# Fitting a nanobody to an HPt domain

We begin with a nanobody and its target, an HPt domain-containing protein from Myroides. How the nanobody sits is uncertain, because modelling cannot place it reliably. Every structure and binding outcome here is a computational estimate, and none has been measured.

Here is the target: MALHYDLGPILQTYNDDQALVNAGLIVFVEESKDLVKKIKIGINEKNYDDVAESMNILMPSLEFLGMEQAIEEASLIEEWAKEKGKTKAVKETFKIFKERVKRARKEIQKDFSL

And here is the starting binder: QVQLVESGGGLVQAGGSLRLSCAASGFTFSVMMMGWYRQAPGKQRELVAAISPLRKTNYADFVKGRFTISRGNAKNTVYLQMNSLSVEDTAVYYCATTGRSEDEPNVYFYWGQGTQVTVSS

We number residues sequentially along each chain, without an antibody scheme. Each mutant is made from, and compared with, the best design so far, which we call the template.

## Around the three binding loops

For predicted binding, Ser52Pro with Leu54His is harmful. These CDR2 edits remove a hydroxyl, restrict the backbone and make a hydrophobic position more polar. Without a dependable pose, we cannot say which matters.

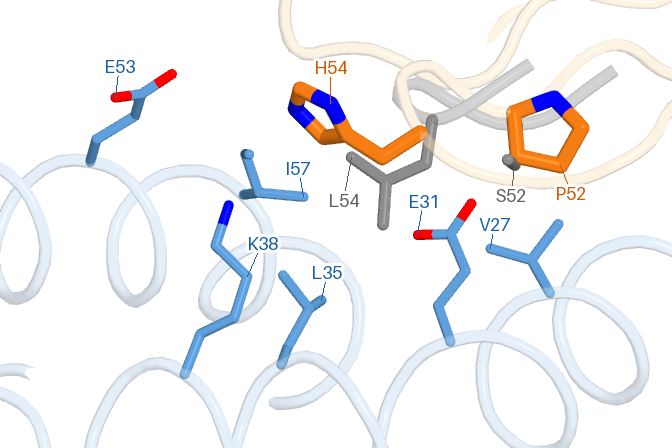
Ser52Pro and Leu54His near target Glu31 and Leu35, with old side chains gray, new ones orange and target residues blue. Each close-up shows one of several predicted models, with close polar atoms joined by dashes; the text follows the consensus of the predictions, so the two can differ.

With Met32Asp and Val107Ala, predicted affinity falls below the template's. CDR1 gains a charge and CDR3 loses two methyl groups. Lost hydrophobic surface may be the cost, though no reliable contacts confirm that.

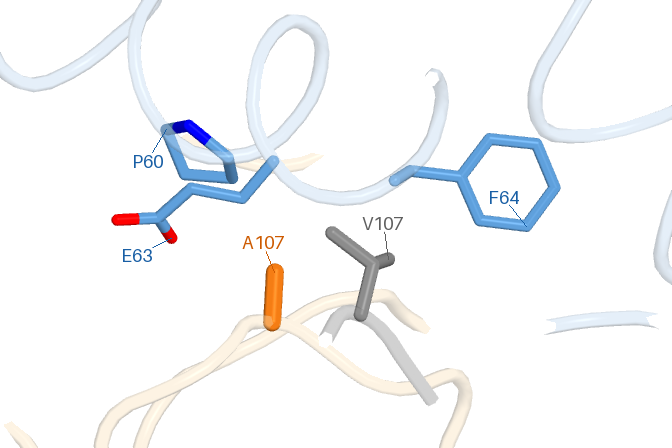
Val107Ala near target Pro60, Glu63 and Phe64, with the old binder laid onto the new pose.

The thing to know about Met32Phe with Met33Phe is that it leaves the modelled interaction about the same. Two flexible CDR1 side chains become aromatic, the placement stays uncertain, and we keep the template.

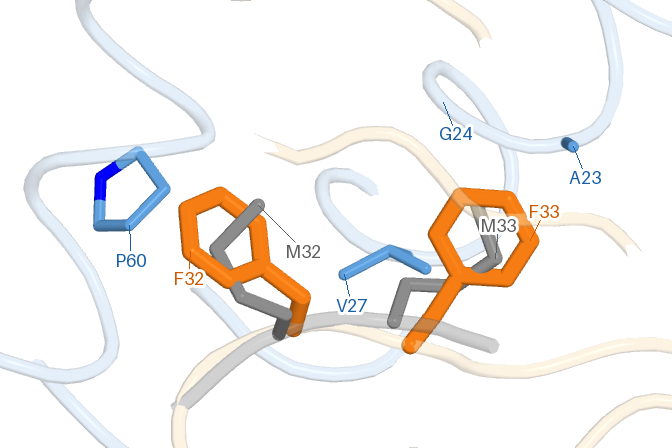
Met32Phe and Met33Phe near target Ala23, Gly24, Val27 and Pro60.

With Thr98Leu in place, the binder is predicted to roughly match the template. A larger, greasier side chain at the base of CDR3 does not settle the pose, and Thr98 stays.

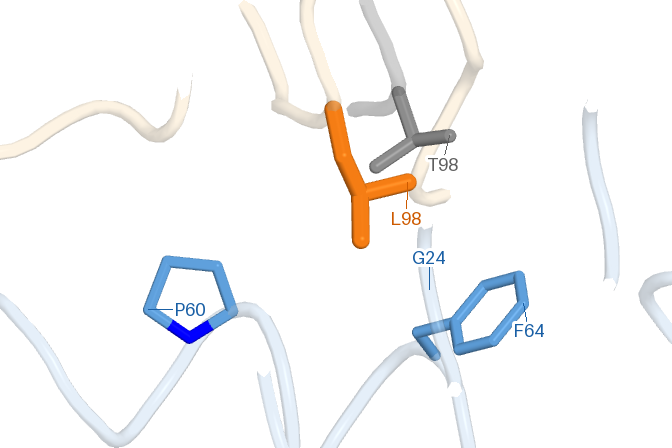
Thr98Leu near target Gly24, Pro60 and Phe64.

The mutant bearing Ser52Asn is predicted to underperform the template. We have no trustworthy contacts, but both residues are polar, so size or hydrogen-bond geometry may matter at this CDR2 position.

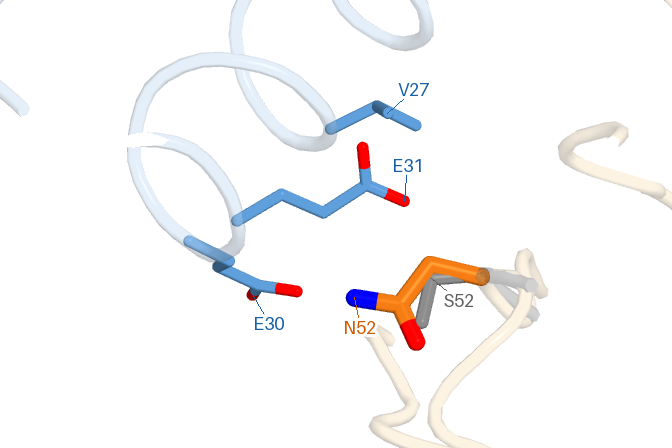
Ser52Asn near target Val27, Glu30 and Glu31.

The binder with Leu54Val is expected to bind less well than the template. Valine is shorter and branches closer to the CDR2 backbone. The pose remains unresolved, but hydrophobicity alone seems insufficient here.

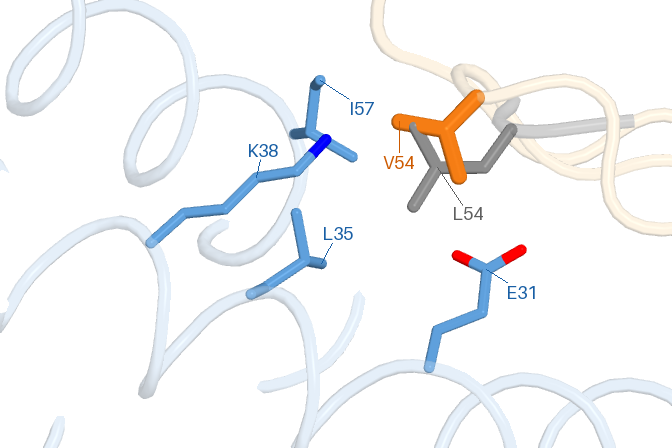
Leu54Val near target Glu31, Leu35 and Ile57.

For computed binding, Asn106Leu is harmful. It trades a CDR3 amide for a hydrocarbon of similar size, and neither version is placed well enough to explain the loss.

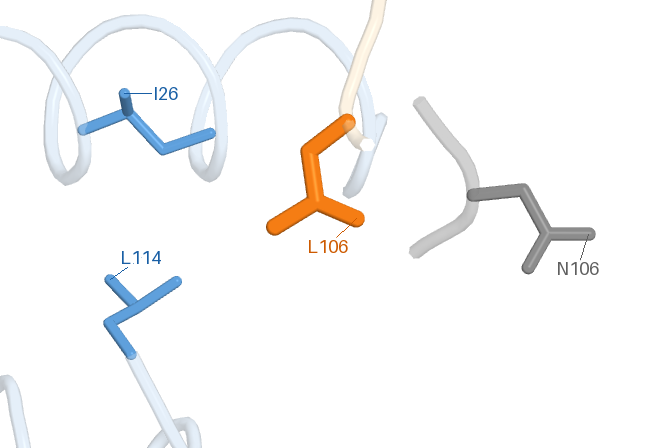
Asn106Leu near target Ile26 and Leu114, with the old binder laid onto the new pose.

With Phe109Glu, predicted affinity diminishes against the template. A CDR3 aromatic ring becomes a carboxylate, which is costly to bury, although without a settled pose that explanation is a guess.

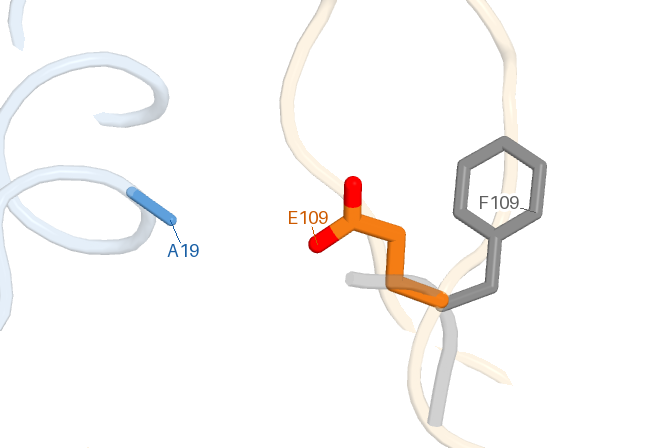
Phe109Glu near target Ala19, with the old binder laid onto the new pose.

The thing to know about Phe109Pro is that it strengthens the predicted interaction. The binder now takes a well-defined position, with Pro109 against target Leu20. Proline plausibly supplies a compact nonpolar surface while stiffening CDR3. This mutant becomes the template.

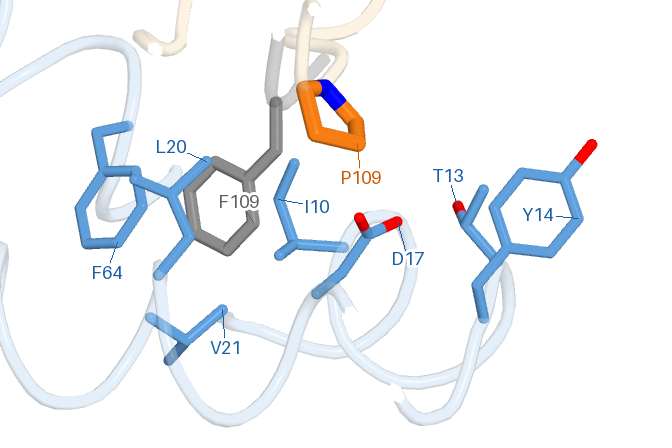
Phe109Pro near target Tyr14, Asp17 and Leu20.

## CDR2 at target Glu31, and CDR3 alongside

With Ser52Arg and Pro109Trp in place, the binder is predicted to fall far below the template. Before the edits, Ser52 hydrogen-bonds to target Glu31 and Pro109 touches target Leu20. Afterwards, no reliable pose remains. Arginine could in principle pair with glutamate, but both replacements are bulky, and either may crowd the interface.

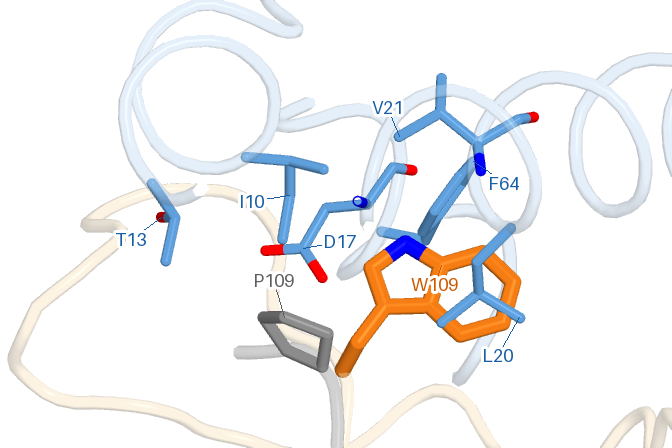
Pro109Trp near target Asp17 and Leu20, with the mutant laid onto the template's pose.

The mutant bearing Leu54Phe and Tyr108His greatly underperforms the template in the predictions. In the template, Leu54 lies against target Glu31 and Leu35, while Tyr108 only grazes target Ile10 and Thr13. The mutant cannot be placed with confidence. Together with the valine result, this suggests that leucine's shape suits position 54, but His108 may share the blame.

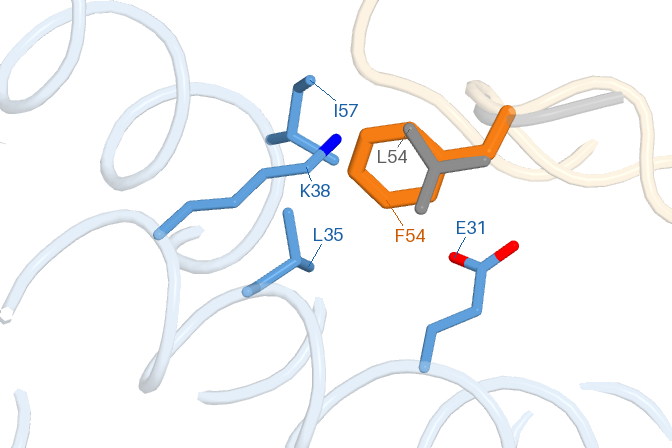
Leu54Phe near target Glu31 and Leu35, with the mutant laid onto the template's pose.

The binder with Ser52His and Asn106Tyr is expected to bind far less well than the template. The defined pose is lost again. Asn106 has no steady partner to lose, whereas Ser52 has its hydrogen bond to target Glu31. That makes position 52 a suspect, though a ring at 106 could also disturb CDR3.

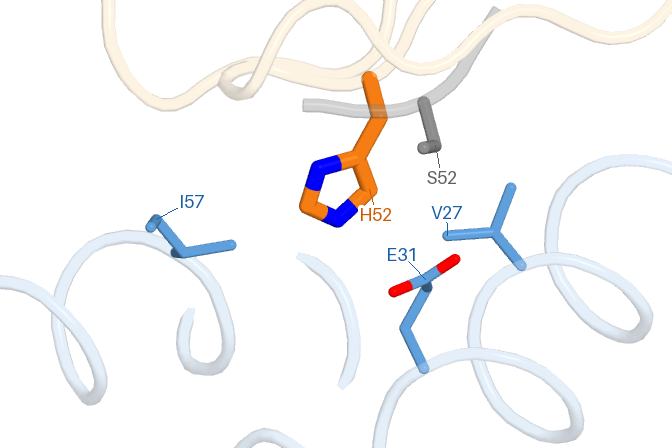
Ser52His near target Val27, Glu31 and Ile57.

## CDR1 and CDR3 across the target helices

For predicted binding, Phe29Tyr with Asn106Gly is greatly beneficial. Neither old residue touches the target consistently. Now Tyr29 in CDR1 rests on target Asn56, Met59 and Pro60, and Gly106 brushes target Glu63.

The neighbours adjust too. Binder Ser30 takes over from Val31 at target Asn56 and Ile57, hydrogen-bonding to the asparagine. Binder Met32 reaches target Gly24, while framework Tyr37 leaves target Ala19. Tyrosine may reseat CDR1, and glycine may let CDR3 bend more easily, but we cannot divide the credit. Both edits enter the template.

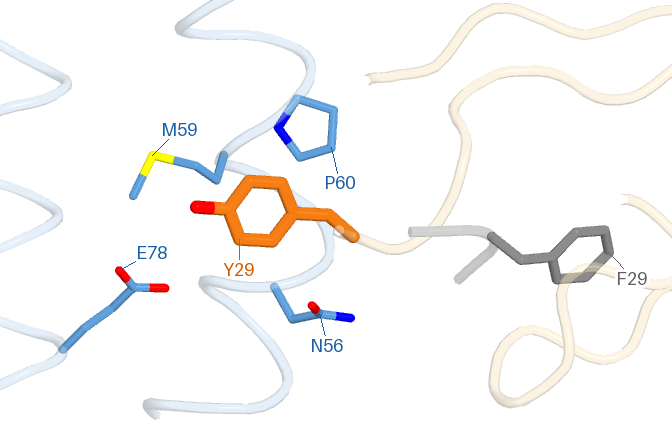
Phe29Tyr near target Asn56, Met59 and Pro60, with the old binder laid onto the new pose.

With Met33Phe, predicted affinity improves over the template. Methionine touches target Ala23 and Val27, whereas phenylalanine covers Leu20, Ala23 and Gly24. Binder Pro53 also loses touch with target Val27. Alanine and glycine leave a shallow patch on the helix, which probably suits a flat ring. Its earlier pairing with Met32Phe shows no gain, so the partner edit or the background may matter. We carry Phe33 forward.

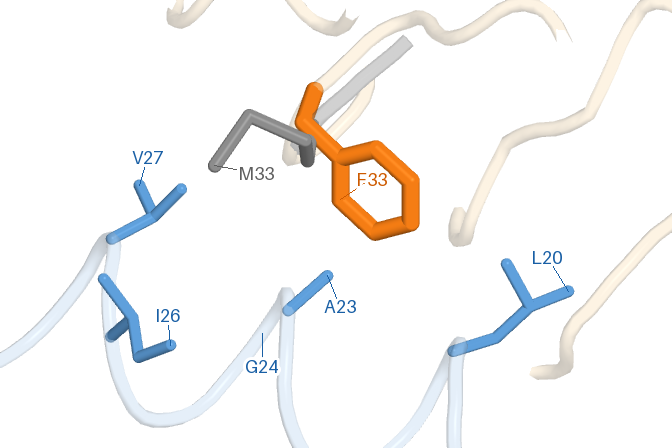
Met33Phe near target Leu20, Ala23 and Gly24.

The thing to know about Met32Ile with Lys56Asn is that it weakens the modelled interaction. Ile32 keeps methionine's contacts with target Pro60, Ser61 and Phe64, but exchanges Gly24 for Val27. In CDR2, Lys56 only skims target Glu30 and Glu31. Its replacement hydrogen-bonds to Glu31, yet the backbone of binder Leu54 loses its own bond to that residue. A new hydrogen bond, then, need not be a net gain.

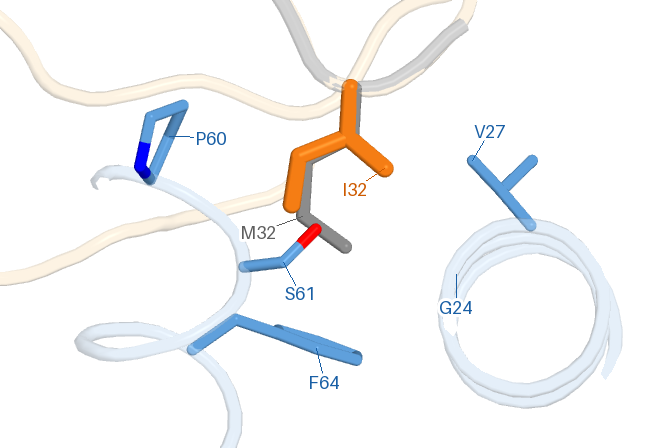
Met32Ile near target Gly24, Val27, Pro60 and Phe64.

With Met32Leu and Val107His in place, the binder is predicted to underperform the template. Leu32 retains methionine's partners and adds target Val27. Val107 sits against target Pro60, Glu63 and Phe64, with its backbone bonded to Tyr14. His107 still touches Glu63 and Phe64, and hydrogen-bonds to target Thr13, Tyr14 and the Pro60 backbone.

Other contacts appear in CDR1 and CDR2, but binder Tyr37 and Ala96 leave target Leu20, and binder Thr98 leaves target Phe64. That lost hydrophobic packing may outweigh the additions.

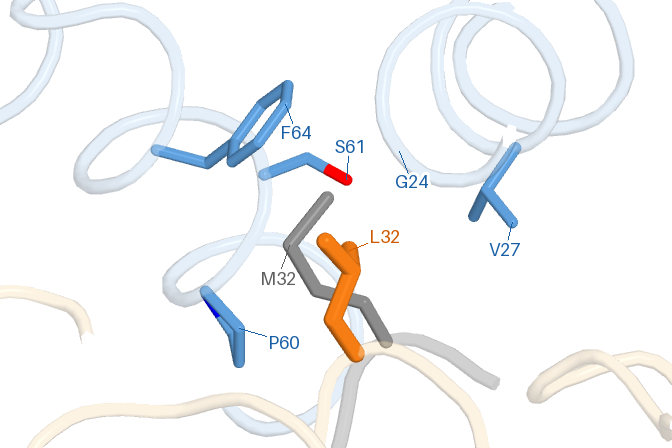
Met32Leu near target Val27, Pro60, Ser61 and Phe64.

The mutant bearing Pro105Tyr and Pro109Leu is predicted to fall far short of the template. Position 105 only grazes target Glu63 either way. Pro109 nestles against target Tyr14 and Leu20, whereas Leu109 makes just a backbone hydrogen bond to Tyr14. Binder Pro53 regains target Val27, but Tyr37, Ala96 and Thr98 again lose their hydrophobic partners. Removing two prolines may loosen CDR3, although we cannot separate their effects.

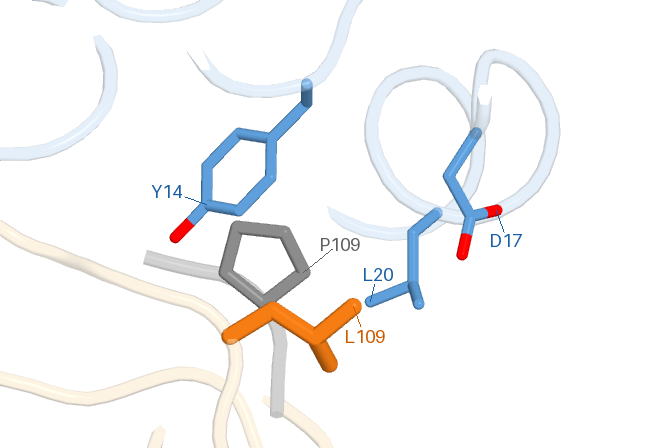
Pro109Leu near target Tyr14, Asp17 and Leu20.

## The whole interface

The best design carries Phe29Tyr, Met33Phe, Asn106Gly and Phe109Pro. It has a confidently modelled interface and is predicted to bind far better than the start.

Its sequence is: QVQLVESGGGLVQAGGSLRLSCAASGFTYSVMFMGWYRQAPGKQRELVAAISPLRKTNYADFVKGRFTISRGNAKNTVYLQMNSLSVEDTAVYYCATTGRSEDEPGVYPYWGQGTQVTVSS

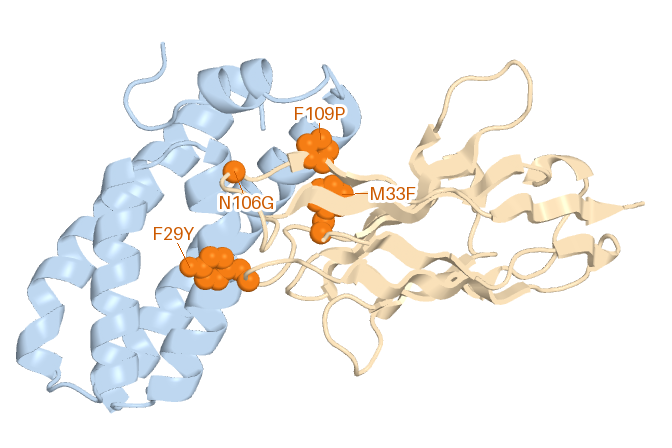
The final complex, with the target pale blue, the binder pale orange and side chains that differ from the start as orange spheres.

So what does this target want? The predictions favor close nonpolar packing around target Leu20, supplied by an aromatic Phe33 and a compact Pro109, with support from Ala96 and framework Tyr37 and Trp111. Around target Pro60 and Phe64, they favor flexible Met32 and small, hydrophobic Val107, flanked by Thr98 and aromatic Tyr29.

Polar contacts border these patches. Binder Ser30 bonds to target Asn56, and Trp111 to target Asp17. The small Ser52 hydroxyl and the Leu54 backbone hold target Glu31, while the leucine side chain reaches target Leu35. Target Glu63 takes a salt bridge from binder Arg100 and a backbone bond from Gly106, and target Tyr14 bonds to the backbone of binder Val107 and Tyr108.

The predictions argue against enlarging Ser52, shortening Leu54, or putting leucine at 106 or glutamate at 109. Less directly, the paired edits caution against replacing Met32, Val107 or the CDR3 prolines. Above all, they favor keeping target Leu20 and Phe64 covered over adding hydrogen bonds at the expense of that packing.